The binder covers a patch of strands and loops, edged by a helix, on a Nudix hydrolase domain-containing protein from Alphaproteobacteria. This surface mixes aromatic and aliphatic side chains with charged ones. The starting design, a 94-residue minibinder, meets it mainly through helix 1, with further contacts from helices 2 and 4. Nothing here is measured: the structures and all changes in binding are computed.

Target sequence: MTNRPIRLAVRGVLLQGDRLLLVNAWPGGVSDLWCAPGGGVEKGQSLPDNLAREIMEECGLSVTVGAPCLVNEFHNPSDGFHQVEIFFRCQLTSALPPAWTDPEGVVTKRRFFSRDEVQRLHLKPDSLRHIPWSDAIAYDALELLTK

Starting design: DDDDDFLSPSSQYYIMTLMRDLIRALRRLPRRDLQRIIDALIEAMKLLKSGEEDPEEIVEKLFEALIDIVRGYGPAPKRQVREFRRRLMDMVRQ

Predicted structure:
């Protein structure tokens, strides 16, 4: 049995006006899956500092990081992968550049979506359809990758 | 719940996470080699998504391509590629 440490990640919930920032980070756009910007936590920095760094890297945007609003878990018992994601409300502090491309090619798209548009997207975690436009704090059920 | 469909939303989110972690772990490689890695990942994922070929064979071919790219860069890049293969192979064998 593999005893792997729990992977910690941070994600940003950033509204500009009423529009939510999402990214597609599937290389080559092979999937149309959208998600919140963010990534794995590096030791030695706070969760907000990790998140601000990730949003700058993935989206070219500067933000202030506010309160947490959502916790999500992924668990694959067969390979021991277990990730906890903590979502923080963010506020944009930079101007939006007229165009942006991730120089590493990992994040293929960065876009703001209205709440109505978000309802029609292929999107994870599902709580992103509602949490950004509310004052709630939520926990998503563990998403199992196996039976 | 998540069935065995490789293309389920949960599986797509997991694979996205694996690929992003790999690309970031290897991001200090020369730009040309990193692009070769990204291109190999894209091609393998298209094949897996199509469902027309043996998933285990796709993962092995991807692994061979990635190892060949990183071979000259010491043990850490090789470890990253081996871990990626192991996780992806375990998933496709489910």
């Amino acid at each position: 049995m593999t005893n792997r440490p729990i992977r910690l990640a941070v994600r940003g919930v950033l509204l500009q006006g009423d529009r939510l920032l999402l990214v597609n980070a599937w290389p080559g756009g092979v999937s149309d899956l959208w998600c919140a910007p963010g990534g794995g936590v590096e030791k030695g920095q706070s969760l907000p500092d990790n998140l601000a760094r990730e949003i700058m890297e993935e989206c070219g945007l500067s933000v202030t990081v506010g309160a947490p609003c959502l916790v999500n878990e992924f668990h694959n018992p067969s390979d021991g992968f277990h990730q906890v994601e903590i979502f923080f409300r963010c506020q944009l502090t930079s101007a939006l550049p007229p165009a942006w491309t991730d120089p590493e090619g990992v994040v293929t798209k960065r876009r703001f979506f209205s709440r109505d548009e978000v309802q029609r997207l292929h999107l994870k975690p599902d709580s992103l359809r509602h949490i950004p436009w509310s004052d709630a704090i939520a926990y998503d059920a563990l998403e199992l990758l196996t039976k | 719940d998540d069935d065995d469909d490789f293309l389920s939303p949960s599986s797509q989110y997991y694979i996205m996470t694996l690929m992003r972690d790999l690309i970031r772990a290897l991001r200090r490689l020369p730009r040309r080699d990193l692009q070769r890695i990204i291109d190999a990942l894209i091609e393998a994922m298209k094949l897996l998504k199509s469902g027309e070929e043996d998933p285990e064979e796709i993962v092995e071919k991807l692994f061979e391509a990635l190892i060949d790219i990183v071979r000259g860069y010491g043990p850490a890049p090789k470890r990253q590629v081996r871990e990626f293969r192991r996780r992806l192979m375990d998933m496709v064998r489910q």

Each mutant is built on the current lead, initially the starting design, and compared with it. Mutations always refer to the binder.

The first mutant is Asp2Asn + Pro9Leu. Asp2, in the N-terminal loop, makes no lasting contact, while Pro9 in helix 1 rests on target Lys124. Predicted affinity is essentially unchanged, and the lead stays. Both new residues reach target His122, and Leu9 also meets target Leu33 and Lys124, without evident benefit.

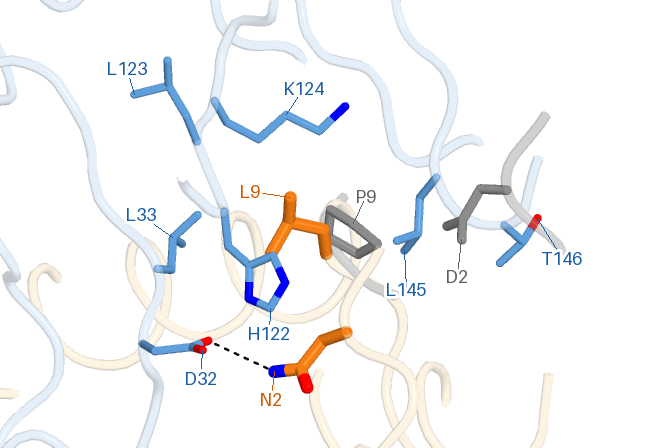
Asp2Asn + Pro9Leu near target Leu33, His122 and Lys124, with old side chains gray, new ones orange and target residues blue. Here and below, any dashes link polar atoms that lie close in one sampled model; the discussion ignores those that don't recur across predictions.

Met16Glu + Lys49Phe alters a helix 1 methionine lying against target Ala25, Trp26 and Cys35, and a helix 2 lysine hydrogen-bonded to the backbone of target Val30. Computed binding goes down sharply. Glu16 loses Cys35, while Phe49 trades the hydrogen bond for packing on target Trp26, Val30 and Ser31. Placing a carboxylate among nonpolar groups is a likely cost, though either mutation could contribute.

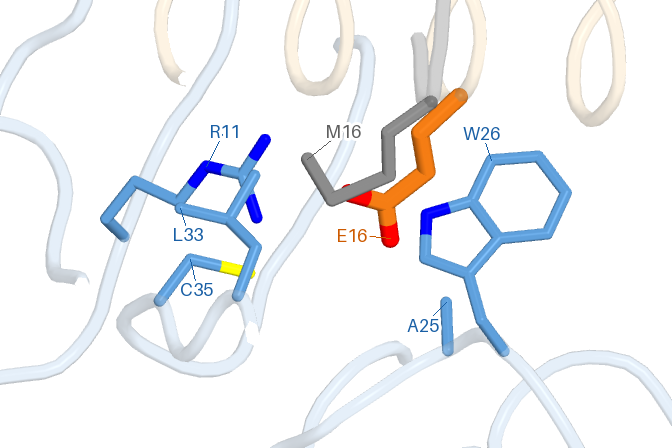
Met16Glu with target Ala25, Trp26 and Cys35.

In Tyr13Ile + Leu34Tyr, the helix 1 tyrosine being replaced hydrogen-bonds to target Arg11 and Glu85 and packs against target Leu33, Phe74 and Lys124. Leu34 in helix 2 is off the interface. The mutant scores far below the lead. Ile13 retains only Leu33 and Lys124, probably because it lacks both the reach and the hydroxyl of tyrosine. Tyr34 makes no stable contact, but could affect the binder's fold.

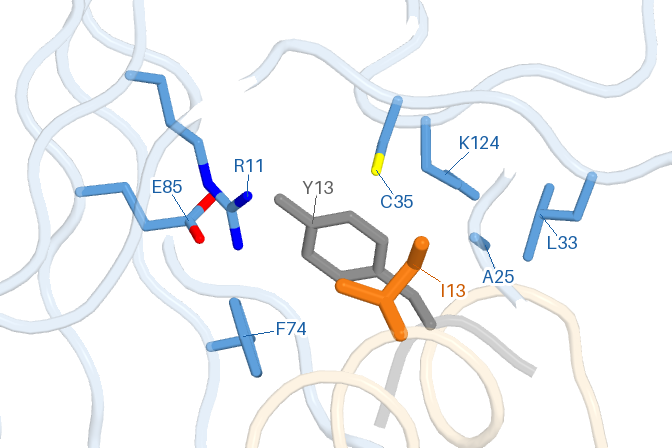
Tyr13Ile among target Arg11, Leu33, Phe74, Glu85 and Lys124.

Thr17Ala + Ile42Ala shortens two side chains. Thr17 in helix 1 grazes target Arg7, Phe81 and Gln83, and Ile42 in helix 2 sits on target Pro27 and Gly28. The calculation strongly disfavors the pair. Ala17 no longer approaches Phe81, and Ala42 keeps only Pro27. Looser packing may be responsible, although these small contact changes hardly explain so large a drop.

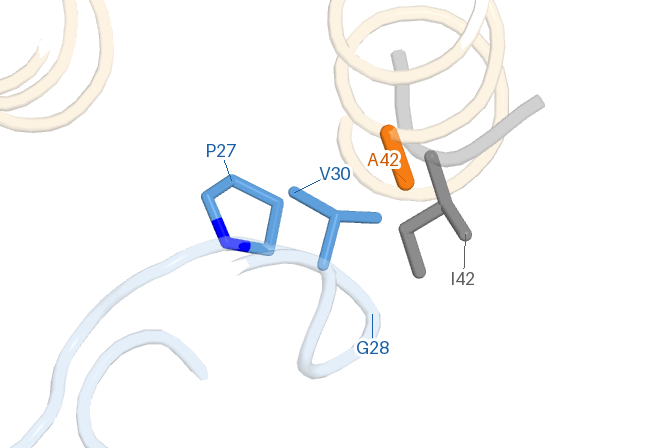
Ile42Ala beside target Pro27, Gly28 and Val30.

Gln12Glu + Ile23Val lies within helix 1, where Gln12 packs on target Trp26 and hydrogen-bonds to target Ser31, and Ile23 only brushes target Pro27. Predicted affinity falls. Glu12 preserves the Ser31 bond but leaves Trp26 for target Leu33 and lies near target Asp32, suggesting charge repulsion. Val23 picks up target Val106.

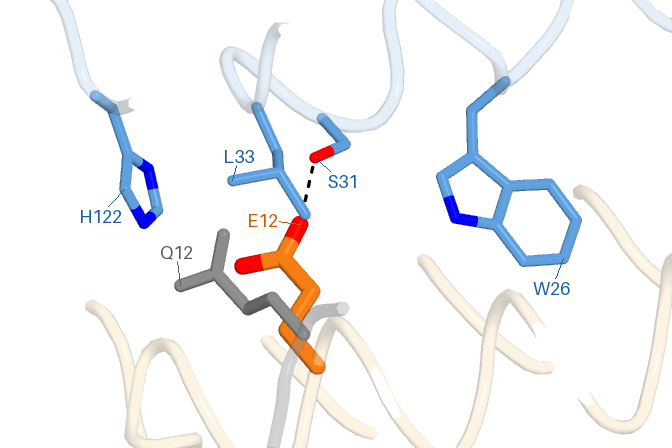
Gln12Glu with target Trp26, Ser31 and Leu33.

Tyr14Thr + Thr17His combines another change to the lightly engaged Thr17 with replacement of helix 1 Tyr14, which hydrogen-bonds to target Asp79 and covers target Phe81 and Leu145. It is predicted to bind much worse. Thr14 holds only Phe81. His17 forms hydrogen bonds to target Arg7, Arg11 and Gln83, while binder Tyr13 loses its bond to Arg11. The histidine may disturb an existing polar network as the threonine gives up nonpolar coverage.

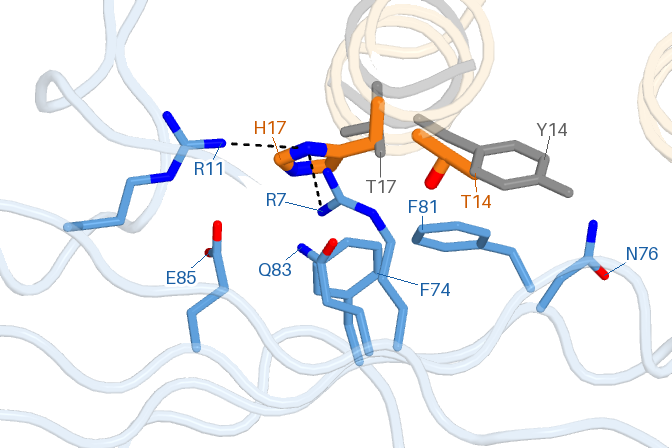
Tyr14Thr + Thr17His facing target Arg7, Arg11, Phe81 and Gln83.

Pro9Leu + Asp90Ser again replaces the proline on target Lys124, this time together with a helix 4 aspartate in marginal contact with target Asp79. Predicted affinity rises, and this mutant becomes the current lead. Leu9 packs on target His122 and Lys124, while Ser90 hydrogen-bonds to target Ser78 and sits against Asp79. Removing a negative charge near Asp79 plausibly helps. The earlier neutral result with Pro9Leu also points toward Ser90, but neither mutation is tested alone.

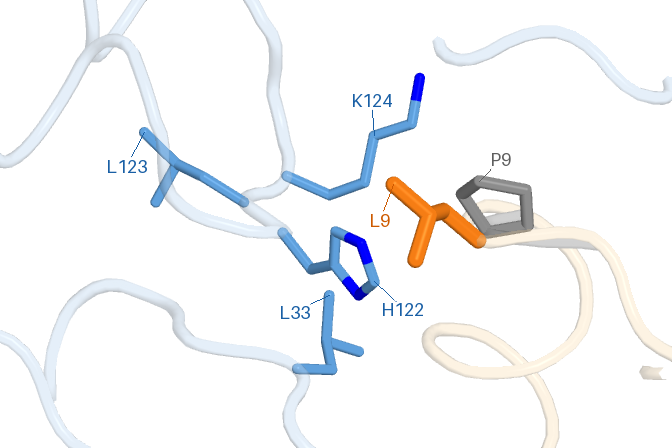
Pro9Leu next to target Leu33, His122 and Lys124.

Arg20Tyr + Arg24Tyr exchanges helix 1 arginines that form salt bridges with target Glu58 and Glu54, respectively. The mutant scores below the lead. Tyr20 packs against target Pro27 and Val106, and Tyr24 meets target Glu42 and hydrogen-bonds to the backbone of target Val41. These contacts apparently cannot replace charge pairing with the target's acidic helix. Binder Met16 also loses target Trp26 and Cys35.

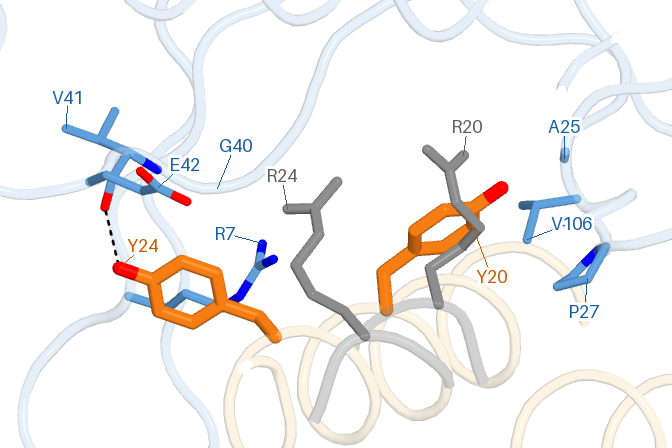
Arg20Tyr + Arg24Tyr near target Pro27, Val41, Glu42 and Val106.

Thr17Pro + Ile23Phe changes Thr17, which in this lead rests on target Arg7, and Ile23, at the fringe of target Pro27. Predicted affinity falls steeply. Pro17 adds contact with target Phe81 and Phe23 reaches target Val106, so lost contacts do not account for the result. Proline lacks the amide hydrogen needed within a helix and may distort helix 1.

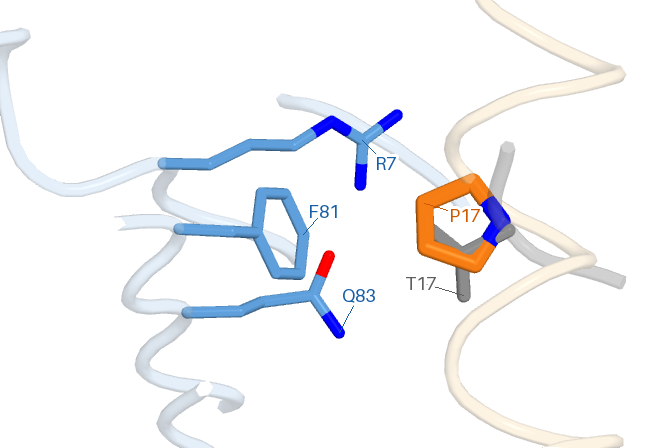
Thr17Pro with target Arg7, Phe81 and Gln83.

In Tyr13Met + Glu83Trp, the original tyrosine hydrogen-bonds to target Glu85 and contacts target Leu33, Cys35 and Lys124, while binder Glu83 in helix 4 forms a salt bridge with target Arg4. This combination is heavily disfavored by the calculation. Met13 keeps only Leu33 and Cys35, and Trp83 has no persistent partner. Both positions give up polar interactions, and either loss could matter.

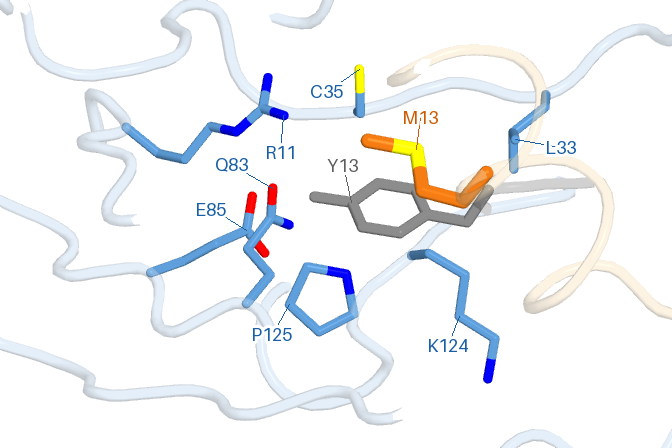
Tyr13Met among target Leu33, Cys35, Glu85 and Lys124.

Asp2Asn + Leu7Phe falls in the N-terminal loop. Asp2 now lies near the like-charged target Asp32, and Leu7 has no regular contact. Computed binding goes up, and both mutations are carried into a new lead. Neither new residue steadily touches the target, although binder Tyr13 regains target Phe74 and binder Gln94 meets target Lys147. Relief of repulsion is possible, but Asp2Asn brought no gain in its earlier pairing, and the contacts leave the cause unresolved.

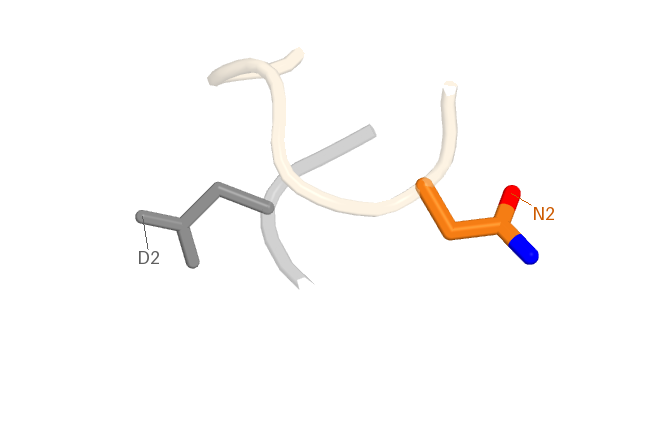
Asp2Asn, with the old binder laid onto the new pose and no target residue close enough to draw.

Phe6Leu + Tyr14Val replaces a loop phenylalanine away from the interface and the tyrosine that contacts target Asn76, Phe81 and Leu145 and hydrogen-bonds to target Asp79. The mutant scores level with the lead and is not retained. Leu6 stays clear of the target. Val14 loses the hydrogen bond but packs on target Phe74, Phe81 and Leu145. Unlike Thr14, it preserves the Leu145 contact, suggesting that nonpolar coverage matters more here than the tyrosine hydroxyl.

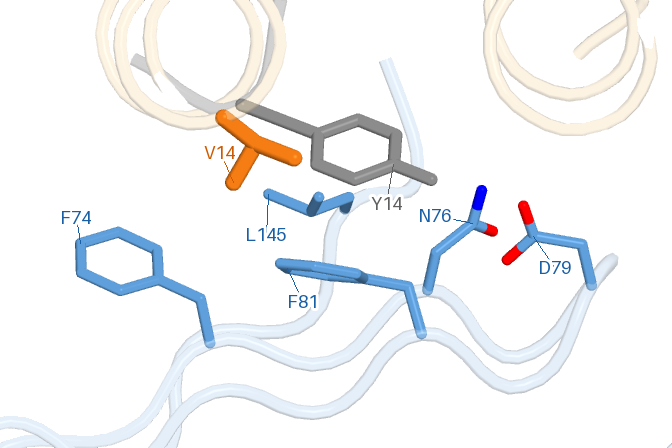
Tyr14Val facing target Phe74, Asp79, Phe81 and Leu145.

Gln12Tyr + Met19Phe introduces aromatic rings where Gln12 engages target Trp26 and Ser31, and where helix 1 Met19 lies on target Trp26 and Pro27. The design is predicted to bind worse. Tyr12 keeps a backbone hydrogen bond to Trp26 and packs on target Trp26, Val30 and Ser31, but loses the hydrogen bond to Ser31. Phe19 makes no lasting contact, perhaps because a rigid ring cannot follow this surface as methionine does.

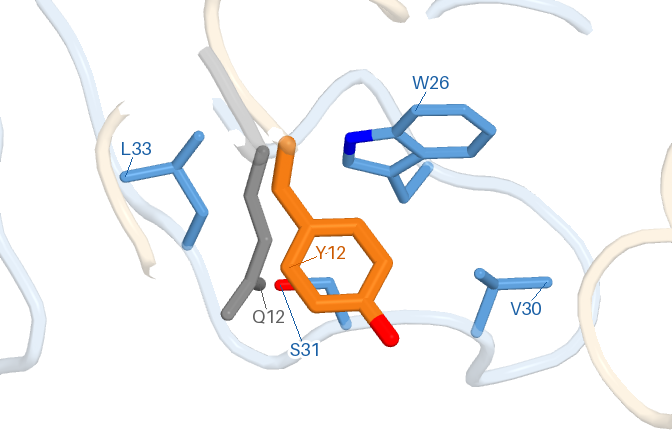
Gln12Tyr beside target Trp26, Val30 and Ser31.

Ser10Thr + Arg24Lys makes conservative changes in helix 1. Ser10 hydrogen-bonds to target Lys124 and Glu143, and Arg24 pairs with target Glu54 close to target Arg53. Computed binding holds steady, leaving the lead in place. Thr10 keeps the Glu143 bond and touches target Leu145, while Lys24 bridges to target Glu42 and Glu54. Either positive side chain appears adequate at position 24.

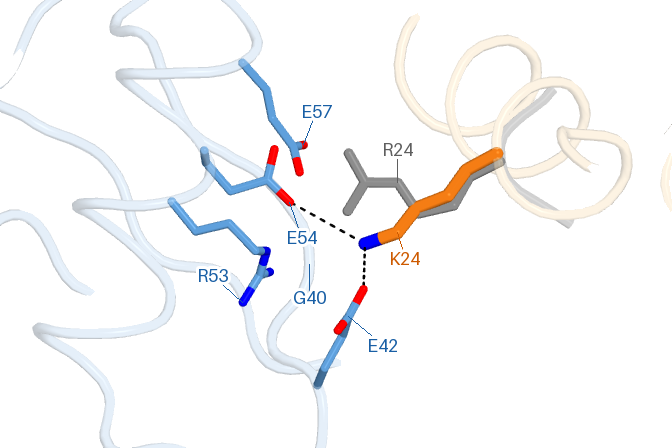
Arg24Lys near target Glu42, Arg53, Glu54 and Glu57.

Tyr13Ile + Ile42Val revisits the tyrosine hydrogen-bonded to target Arg11 and Glu85 and trims the isoleucine on target Pro27 and Gly28. The calculation disfavors the mutant. Val42 maintains both contacts. Ile13 still packs on target Leu33, Phe74 and Lys124, but loses target Cys35 and the hydrogen bonds, and binder Ser10 loses its bonds too. Position 13 is therefore the likelier cause.

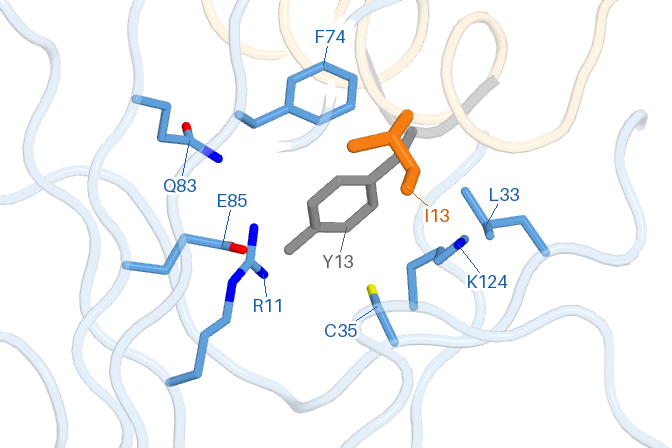
Tyr13Ile with target Arg11, Cys35, Phe74 and Glu85.

Tyr13Asp + Thr17Asn puts small polar residues in place of the same tyrosine and the threonine resting on target Arg7. The mutant scores far below the lead. No reliable binding pose emerges, so new contacts cannot be assigned. Aspartate would presumably leave the ring's space unfilled and bring a negative charge toward target Glu85.

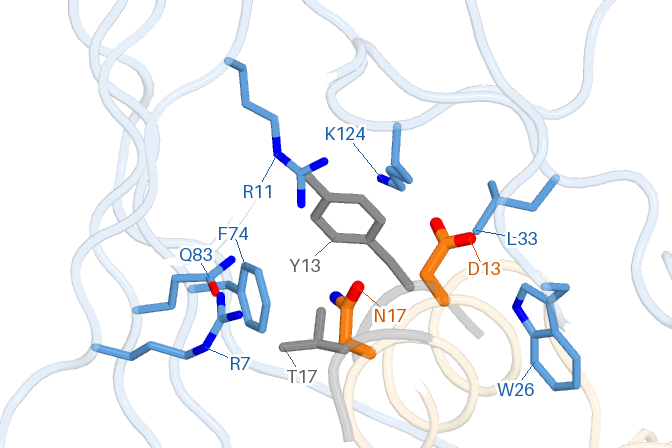
Tyr13Asp + Thr17Asn laid onto the earlier design's pose, near target Arg7, Arg11, Leu33 and Phe74.

The best design overall carries Asp2Asn + Leu7Phe + Pro9Leu + Asp90Ser. It is predicted to bind better than the starting design, and its interface is modelled with confidence.

Final design: DNDDDFFSLSSQYYIMTLMRDLIRALRRLPRRDLQRIIDALIEAMKLLKSGEEDPEEIVEKLFEALIDIVRGYGPAPKRQVREFRRRLMSMVRQ

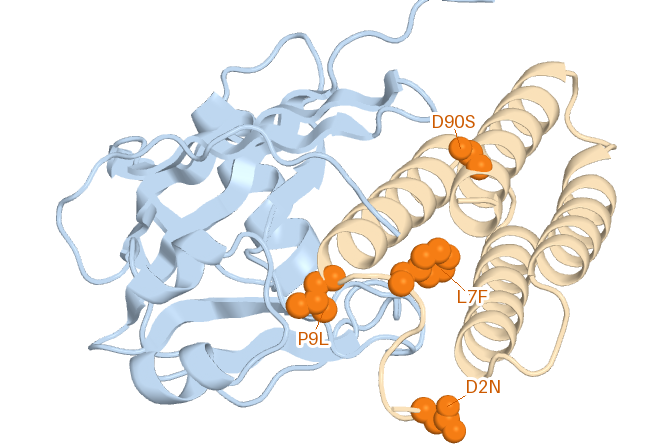
The final complex, with the target pale blue, the binder pale orange and side chains that differ from the start as orange spheres.

Because the mutations come in pairs, preferences at single positions remain inferences. The predictions favor a helix 1 anchored by Tyr13, whose ring fills a largely nonpolar site while its hydroxyl reaches target Arg11 and Glu85. Every mutant replacing it is predicted to bind worse. Around target Trp26 and Pro27, they favor neutral Gln12, flexible Met16 and Met19, and a branched aliphatic residue at binder position 42. Binder position 14 appears to need nonpolar contact with target Phe81 and Leu145, from tyrosine or valine. Thr17 is best left in place, since all mutants changing it score far lower.

At the edges, the predictions favor positive side chains at binder positions 20 and 24, facing target Glu58 and Glu54, and retention of binder Glu83 opposite target Arg4. They also favor neutral residues at binder positions 2 and 90, near target Asp32 and Asp79. The changes to avoid, by these calculations, are acidic residues at binder positions 12, 13 and 16, proline in the middle of helix 1, and aromatic rings in place of Met19 or the salt-bridging residues.